# An antibody Fv against a PqqD family protein

The target was a PqqD family protein from Bacillota. Its site centred on a helix bearing acidic and hydrophobic side chains, bordered by strands and a loop.

Target sequence: MYKLNSNFKVDYVGSQIYLRSNSSINGQAVLLNESSQLIVKLLEIGADINQLAQALAKEYALELQDAKSDILDFVQELMEAGLVEALD

Starting Fv: VH: QVQLVQSGGGLVQPGGSLRVSCAASGFKLQYFWMDWVRQAPGKGFEWVGRSKSVVYGYTTEYAASVRGRFTISRHTSEDLLYLELNTVKTEDTAVYFCARTQRFSFFGDKKSKYLGIWGQGTMVTVSS VL: DIQMTQSPSSVSASVGDRVIITCRASQGISDALAWYQQKPGRAPRLLIYDASTLQSGVPSRFSGRGSGTEFTLTINSLQPEDFATYYCQQSYSSLYTFGGGTKVEIK

A model of the two together, with the target as the first chain:
Amino acid sequence: MYKLNSNFKVDYVGSQIYLRSNSSINGQAVLLNESSQLIVKLLEIGADINQLAQALAKEYALELQDAKSDILDFVQELMEAGLVEALD
Amino acid sequence: QVQLVQSGGGLVQPGGSLRVSCAASGFKLQYFWMDWVRQAPGKGFEWVGRSKSVVYGYTTEYAASVRGRFTISRHTSEDLLYLELNTVKTEDTAVYFCARTQRFSFFGDKKSKYLGIWGQGTMVTVSS
Amino acid sequence: DIQMTQSPSSVSASVGDRVIITCRASQGISDALAWYQQKPGRAPRLLIYDASTLQSGVPSRFSGRGSGTEFTLTINSLQPEDFATYYCQQSYSSLYTFGGGTKVEIK
Repeated sequence: MYKLNSNFKVDYVGSQIYLRSNSSINGQAVLLNESSQLIVKLLEIGADINQLAQALAKEYALELQDAKSDILDFVQELMEAGLVEALD
Repeated sequence: QVQLVQSGGGLVQPGGSLRVSCAASGFKLQYFWMDWVRQAPGKGFEWVGRSKSVVYGYTTEYAASVRGRFTISRHTSEDLLYLELNTVKTEDTAVYFCARTQRFSFFGDKKSKYLGIWGQGTMVTVSS
Repeated sequence: DIQMTQSPSSVSASVGDRVIITCRASQGISDALAWYQQKPGRAPRLLIYDASTLQSGVPSRFSGRGSGTEFTLTINSLQPEDFATYYCQQSYSSLYTFGGGTKVEIK
């Protein structure tokens, strides 16, 4: 189960949307597109990898294996930026 | 501050076993890929293996030179990373470094990861 | 495996000199290249990632260039603290490989 940290900031740079942790002094900003915004909404309430992969695969007509690979990489990016935590 | 502190190491006979430890402070070890890299005396670096983060189920990968002989594991609640060297050979003599591995690109499509935080190194000597 | 060939193996230079170190990959690696600095008895320090981007806290006298198979690290005005060995490393493959190193010695 993974959940978005409640202490985050949305930055707008031109037409691009970025997510940044308020609590991270050196936190990386993470680029959001349409697909990642869908995933961030699910992470606000909490989700596991399979739930995120199923949602992405359904919305964009992807093979589940490809969706899971993209989800793993995206959640890892958010975690490195301090935006997501793992819940037991 | 963010750091990796290593312990263990020392002298071991060929065919023997040894464990090197790597303790994280200032960050949660479970959130990062962690790599082991070694440097033989007076030589360059050789990648040994890695443990991926909790997101990837802590899966491991090894260089061919050590696969089947070395094991990387974690004690996640203690923020500890281990390298177990088994069936050691004289060519395993090296300083062993643990490193935290991550992307550094903020805005790009670049997926490459690099070794941003290094432990101080632990000498392992395989000799009779 | 992707072989990384580094040259020169050593260079003797004076404070204030410009030092250039070359790294060549056995196949194209795009810009998936890092440079590390290592002082004797110490762990390496990441200087440059993605071929040309300076890591936070690295002095601007260091710069990186290259893409594909040829890469350079330049120290524009050598300082006494720059006496070290420098290594390139490719991250294009998950099987990381390193150059053989370049020892920079103060003349």

Numbering is sequential along each chain. All structures and mutational effects were computed by prediction, not measured.

Initially, heavy-chain Tyr31, Val54 and Val55 gathered around target Met79, while heavy-chain Ser53 and Tyr56 met target Gln76. Heavy-chain Arg103 and Lys113 formed salt bridges with target Glu77 and Glu80, respectively.

## Variant 1

Heavy-chain Val54→Ile, Gln102→Asn and Phe106→Asn sharply reduced predicted binding relative to the start. The pose shifted, Ile54 only grazed target Met79, and the shorter Asn102 scarcely reached target Glu80. Asn106 lost the ring's packing against target Gln28, so all three positions loosened.

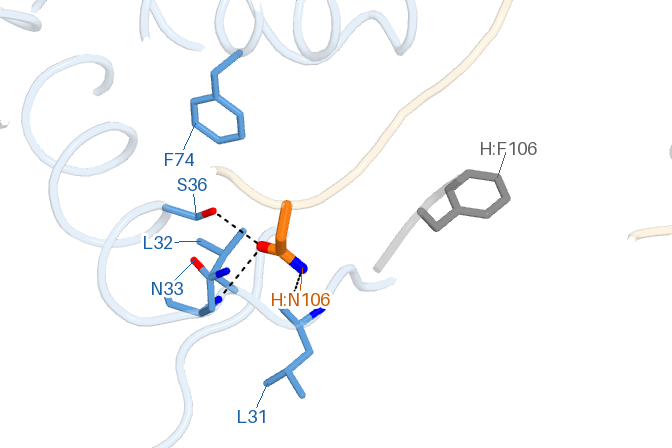
Heavy-chain Phe106→Asn near target Asn33 and Phe74, with the old side chain gray, the new orange and target residues blue. The close-ups each come from a single predicted structure, whose polar contacts are dashed; some don't hold up in repeat predictions, and the text doesn't count them.

## Variant 2

Heavy-chain Tyr31→Leu, Tyr56→Asp and Thr101→Ser were strongly disfavored by the calculation. No reliable pose emerged. Leucine could not reproduce Tyr31's hydrogen bond to the target Ala86 backbone, and Asp56 may have repelled target Asp73, formerly a hydrogen-bond partner.

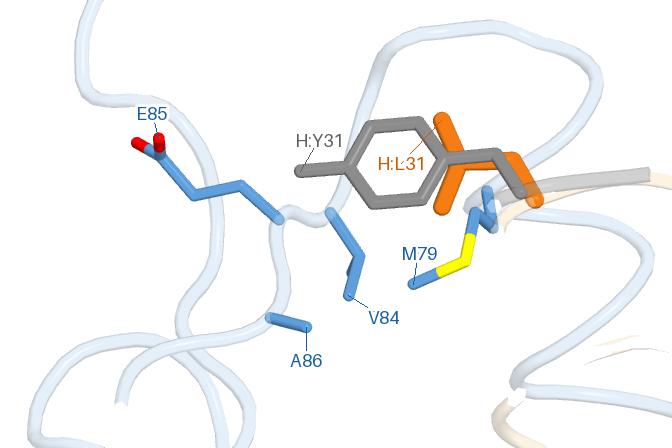
Heavy-chain Tyr31→Leu on the earlier pose, beside target Met79, Glu85 and Ala86.

## Variant 3

With heavy-chain Ser53→Leu, Val55→Leu and Arg103→Lys, the modelled interface deteriorated severely, leaving the pose uncertain. Ser53 had hydrogen-bonded to target Gln76, and Val55 had nestled among target Tyr2, Leu72, Val75 and Met79. Two leucines plausibly removed that bond and crowded the patch.

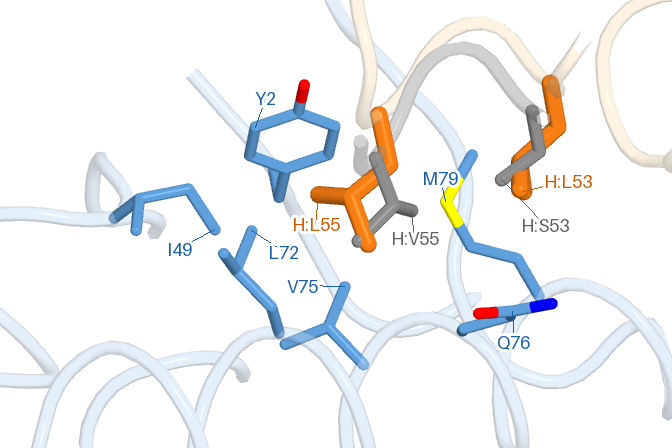
Heavy-chain Val55→Leu and Ser53→Leu with target Tyr2, Leu72, Gln76 and Met79.

## Variant 4

Heavy-chain Tyr56→Leu, Phe104→Leu and Phe106→Tyr were predicted to destabilize the complex greatly. The Fv could not be placed reliably. Phe104 had lacked steady contact, so likelier causes were removing Tyr56's ring from target Leu72 and Gln76, or adding a hydroxyl near target Gln28.

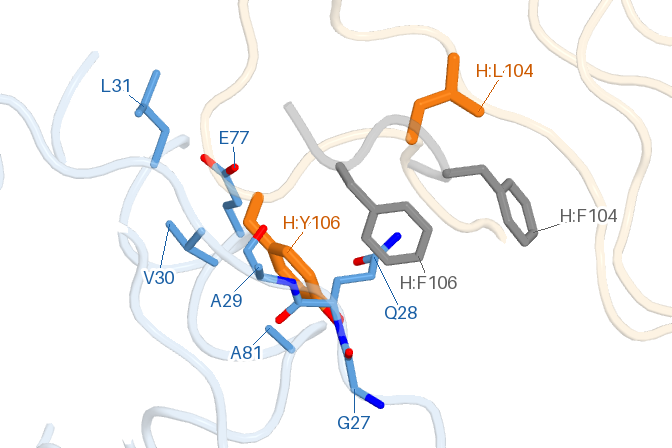
Heavy-chain Phe106→Tyr and Phe104→Leu on the earlier pose, near target Gln28, Val30 and Glu77.

## Variant 5

Heavy-chain Val54→Ile, Tyr56→Phe and Phe104→Leu improved the modelled interface, and all were carried forward in the best design so far. Phe56 stayed against target Leu72 and Gln76 without the hydrogen bond to Asp73, suggesting that the ring mattered more than the hydroxyl. Ile54 kept contact with target Met79, Leu104 made no steady contact, and heavy-chain Arg103 added packing against target Glu77. Ile54 and Leu104 had each appeared in disfavored combinations, so a poor variant need not condemn all its mutations.

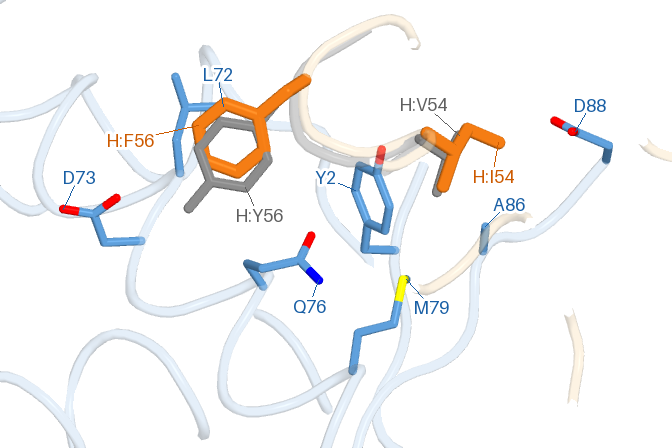
Heavy-chain Tyr56→Phe and Val54→Ile with target Leu72, Asp73, Gln76 and Met79.

## Variant 6

Heavy-chain Tyr31→Asn, Phe32→Tyr and Lys111→Gln left predicted binding far below that of variant 5. Tyr32 still met target Glu80 and Gln111 reached target Asp73, but the short Asn31 lost the hydrogen bond to target Ala86. The salt bridge from heavy-chain Lys113 also disappeared.

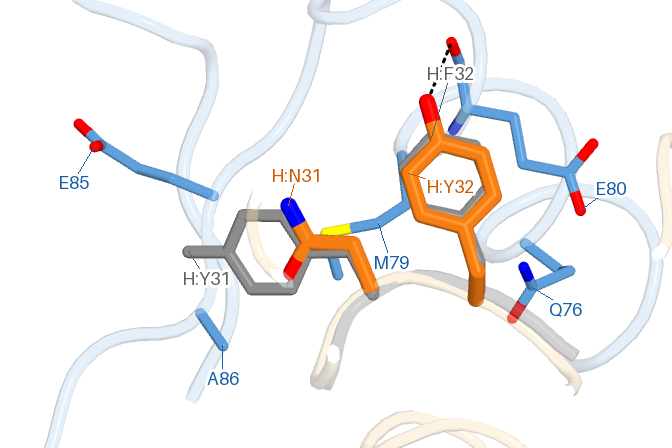
Heavy-chain Tyr31→Asn and Phe32→Tyr with target Met79, Glu80 and Ala86.

## Variant 7

Heavy-chain Phe32→Arg, Arg103→His and Phe106→Met were expected to hurt badly. Arg32 gained a salt bridge to target Glu80, and Met106 lay against target Glu77. However, the shorter, mostly neutral His103 lost the bridge to Glu77, and heavy-chain Lys113 lost its own to Glu80. The new charge pair apparently could not compensate.

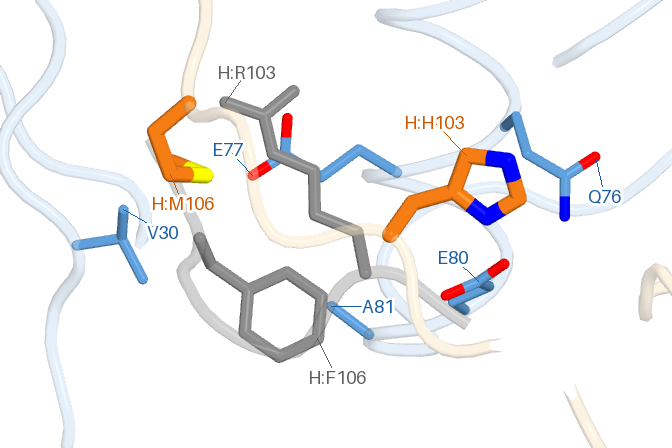
Heavy-chain Arg103→His and Phe106→Met with target Glu77, Glu80 and Ala81.

## Variant 8

Heavy-chain Phe32→Tyr, Trp33→Phe and Phe107→Pro were favored by the calculation and carried forward, giving a new best design so far. Tyr32 remained against target Glu80, and the smaller Phe33 settled onto target Gln76, which tryptophan had only brushed. Heavy-chain Ile54 gained a backbone hydrogen bond to target Tyr2 and contact with Ala86.

Pro107 rested on target Tyr18, giving up the contacts that Phe107 had made in variant 5 with target Val30, Phe74, Glu77, Leu78 and Leu83. Proline may have usefully restrained the loop, though this variant did not isolate it.

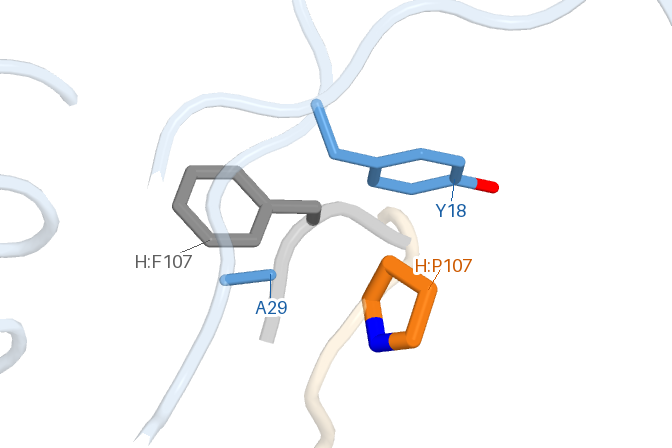
Heavy-chain Phe107→Pro on the new pose, beside target Tyr18 and Ala29.

## Variant 9

Heavy-chain Lys111→Gln and Lys113→Tyr, with light-chain Thr53→Ser, reduced predicted binding relative to variant 8. Neutral Tyr113 lost the salt bridge to target Glu80, and heavy-chain Arg103 lost its bridge too. Contacts at the other mutated positions hardly changed. Removing positive charge probably suited this acidic helix poorly.

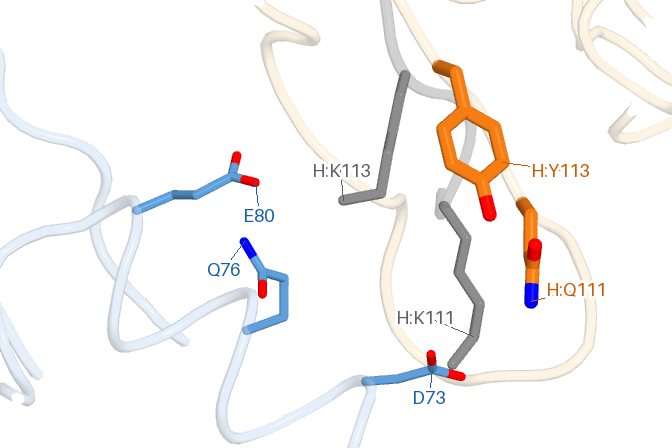
Heavy-chain Lys113→Tyr and Lys111→Gln with target Asp73, Gln76 and Glu80.

## Variant 10

After heavy-chain Tyr31→Asn and Ser112→Thr and light-chain Leu95→Pro, the modelled interface deteriorated greatly. The pose shifted, and Asn31 again touched target Met79 without bonding to Ala86. The other two positions had no steady contact before or after, although they could have altered loop shape.

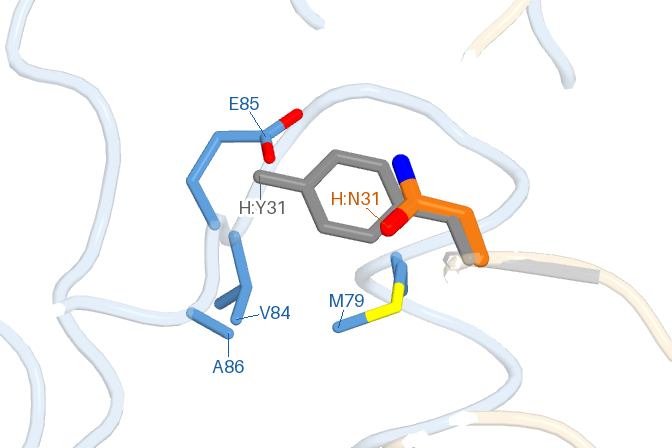
Heavy-chain Tyr31→Asn with target Met79, Val84, Glu85 and Ala86.

## Variant 11

Heavy-chain Tyr31→Asp, Phe56→Tyr and Thr101→Asn were heavily disfavored by the calculation. Without a dependable pose, contacts could not explain why. Asp31 would have replaced a ring lying on target Met79 with a negative charge near an already acidic surface.

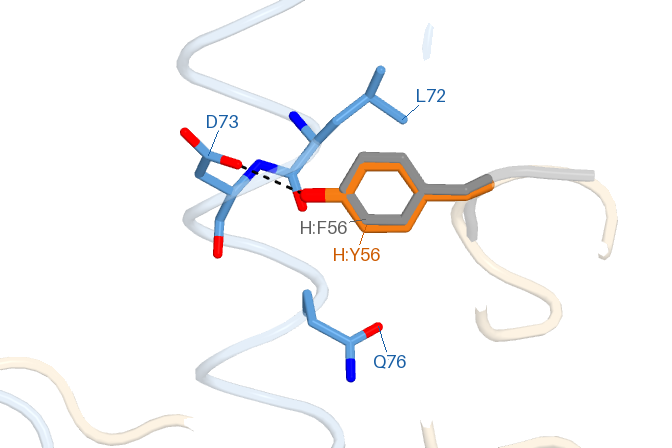
Heavy-chain Phe56→Tyr with target Leu72, Asp73 and Gln76.

## Variant 12

Heavy-chain Val55→Ile, Leu104→Phe and Phe106→Ala were predicted to destabilize the complex severely. Ile55 added contacts with target Ile49 and Gln76, but its neighbour Ile54 lost the backbone bond to target Tyr2. Position 104 still only skimmed target Gln28, while Ala106 surrendered the packing on Gln28 and Glu77. These losses seemingly outweighed the gains.

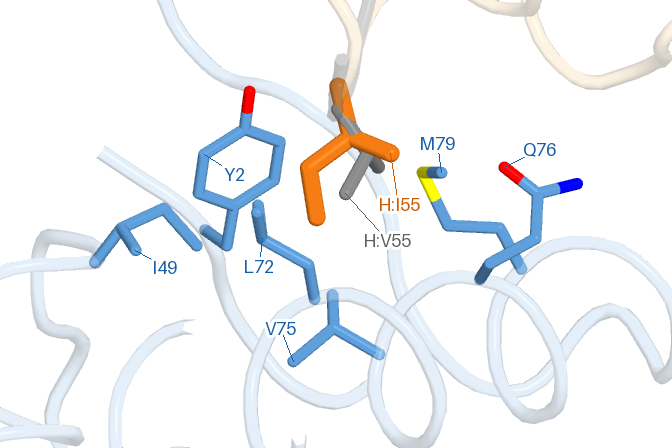
Heavy-chain Val55→Ile among target Tyr2, Ile49, Leu72, Val75 and Met79.

## Variant 13

With heavy-chain Tyr31→Val, Phe106→Gly and Pro107→Ile, predicted binding fell steeply and no trustworthy pose remained. Two rings that had contacted the target were gone, and introducing glycine while removing proline probably made CDR-H3 more flexible.

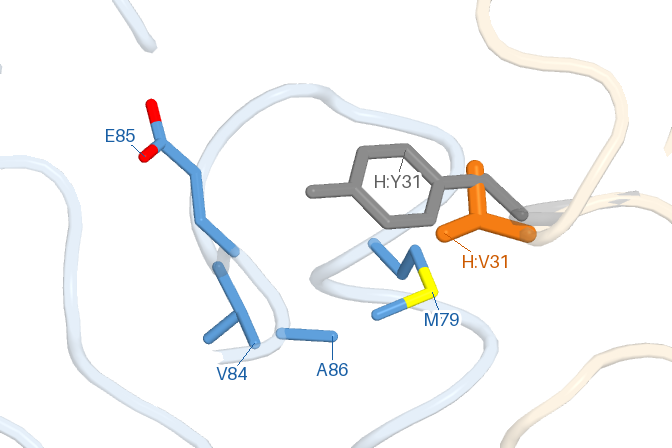
Heavy-chain Tyr31→Val on the earlier pose, near target Met79 and Ala86.

## Variant 14

Heavy-chain Tyr31→Phe, Ile54→Ala and Phe56→Trp were expected to hurt greatly, and the pose was unresolved. Phe31 lacked the hydroxyl for bonding to target Ala86, Ala54 offered less surface to target Met79, and Trp56 may have been too bulky beside target Leu72.

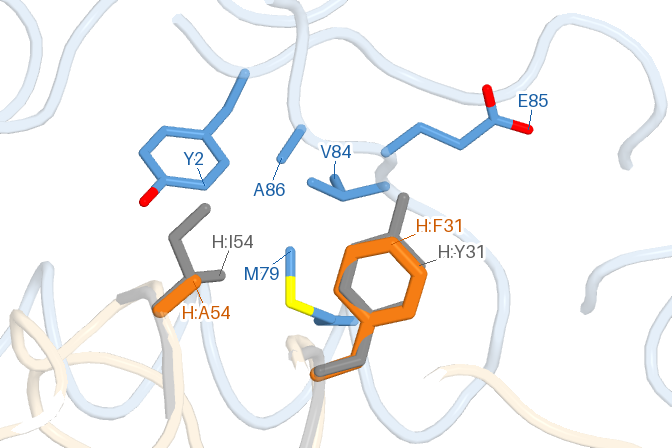
Heavy-chain Tyr31→Phe and Ile54→Ala on the earlier pose, near target Tyr2, Met79 and Ala86.

## Variant 15

Heavy-chain Tyr32→Pro, Thr101→Pro and Leu104→Arg made the modelled interface deteriorate sharply. In a shifted pose, neither proline touched target Glu80, while Arg104 engaged it through a salt bridge and a backbone hydrogen bond. Heavy-chain Arg103 lost its hold on target Glu77 and Glu80, so the new arginine seemed merely to substitute for its neighbour.

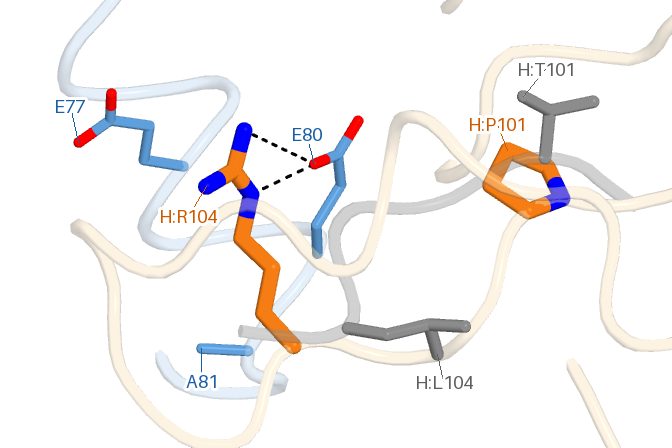
Heavy-chain Leu104→Arg and Thr101→Pro on the new pose, with target Glu77, Glu80 and Ala81.

## Variant 16

Heavy-chain Tyr31→Asp, Phe56→Tyr and Pro107→Phe reduced predicted binding. Phe107 returned to the hydrophobic patch around target Phe74, and Tyr56 bonded to the target Asp73 backbone, but the hydrogen bonds to target Ala86 and Tyr2 vanished. The decline was milder than in variant 11, which shared two mutations, so either Phe107 compensated or Asn101 had done additional harm.

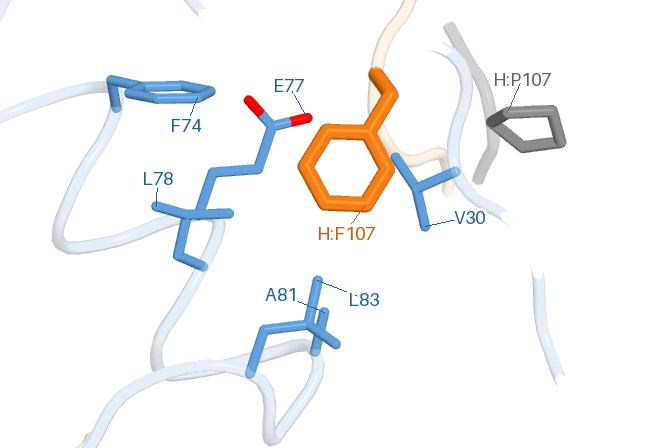
Heavy-chain Pro107→Phe on the new pose, with target Val30, Phe74, Leu78 and Leu83.

## Variant 17

Heavy-chain Val55→Tyr, Phe56→Tyr and Arg103→Phe were strongly disfavored by the calculation, which found no convincing pose. Tyr55 was probably too large for valine's niche beside target Val75, and Phe103 could not pair with the charge of target Glu77.

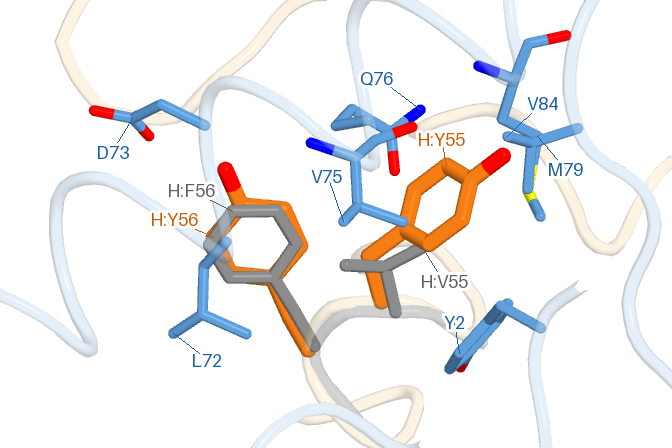
Heavy-chain Val55→Tyr and Phe56→Tyr on the earlier pose, near target Tyr2, Leu72, Val75 and Met79.

## What the target wants from a binder

Variant 8 was the best overall, with predicted binding greatly improved over the start. It carried heavy-chain Phe32→Tyr, Trp33→Phe, Val54→Ile, Tyr56→Phe, Phe104→Leu and Phe107→Pro.

Final Fv: VH: QVQLVQSGGGLVQPGGSLRVSCAASGFKLQYYFMDWVRQAPGKGFEWVGRSKSIVFGYTTEYAASVRGRFTISRHTSEDLLYLELNTVKTEDTAVYFCARTQRLSFPGDKKSKYLGIWGQGTMVTVSS VL: DIQMTQSPSSVSASVGDRVIITCRASQGISDALAWYQQKPGRAPRLLIYDASTLQSGVPSRFSGRGSGTEFTLTINSLQPEDFATYYCQQSYSSLYTFGGGTKVEIK

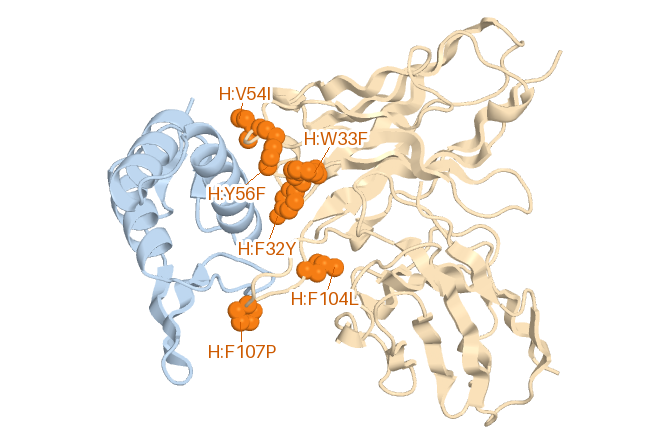
The final complex, with the target pale blue, the binder pale orange and side chains that differ from the start as orange spheres.

Because mutations came in groups, preferences at single positions remain inferences. The predictions favored a hydrophobic heavy-chain cluster around target Met79 and Leu72: Tyr31 with its hydroxyl reaching the target Ala86 backbone, an aliphatic Ile54, a compact Val55 and an aromatic Phe56. Heavy-chain Phe33 and the small, polar Ser53 met target Gln76, and heavy-chain Tyr32 and Gln102 lay against target Glu80.

They also favored long, positive side chains at heavy-chain 103 and 113, facing target Glu77 and Glu80. At the edge, heavy-chain Phe106 covered target Gln28 and heavy-chain Pro107 touched target Tyr18.

The calculation disfavored every combination that replaced heavy-chain Tyr31, Arg103, Phe106 or Lys113, or enlarged Val55. It also argued against gaining extra contacts at the expense of the existing salt bridges or the hydrogen bonds to target Tyr2 and Ala86.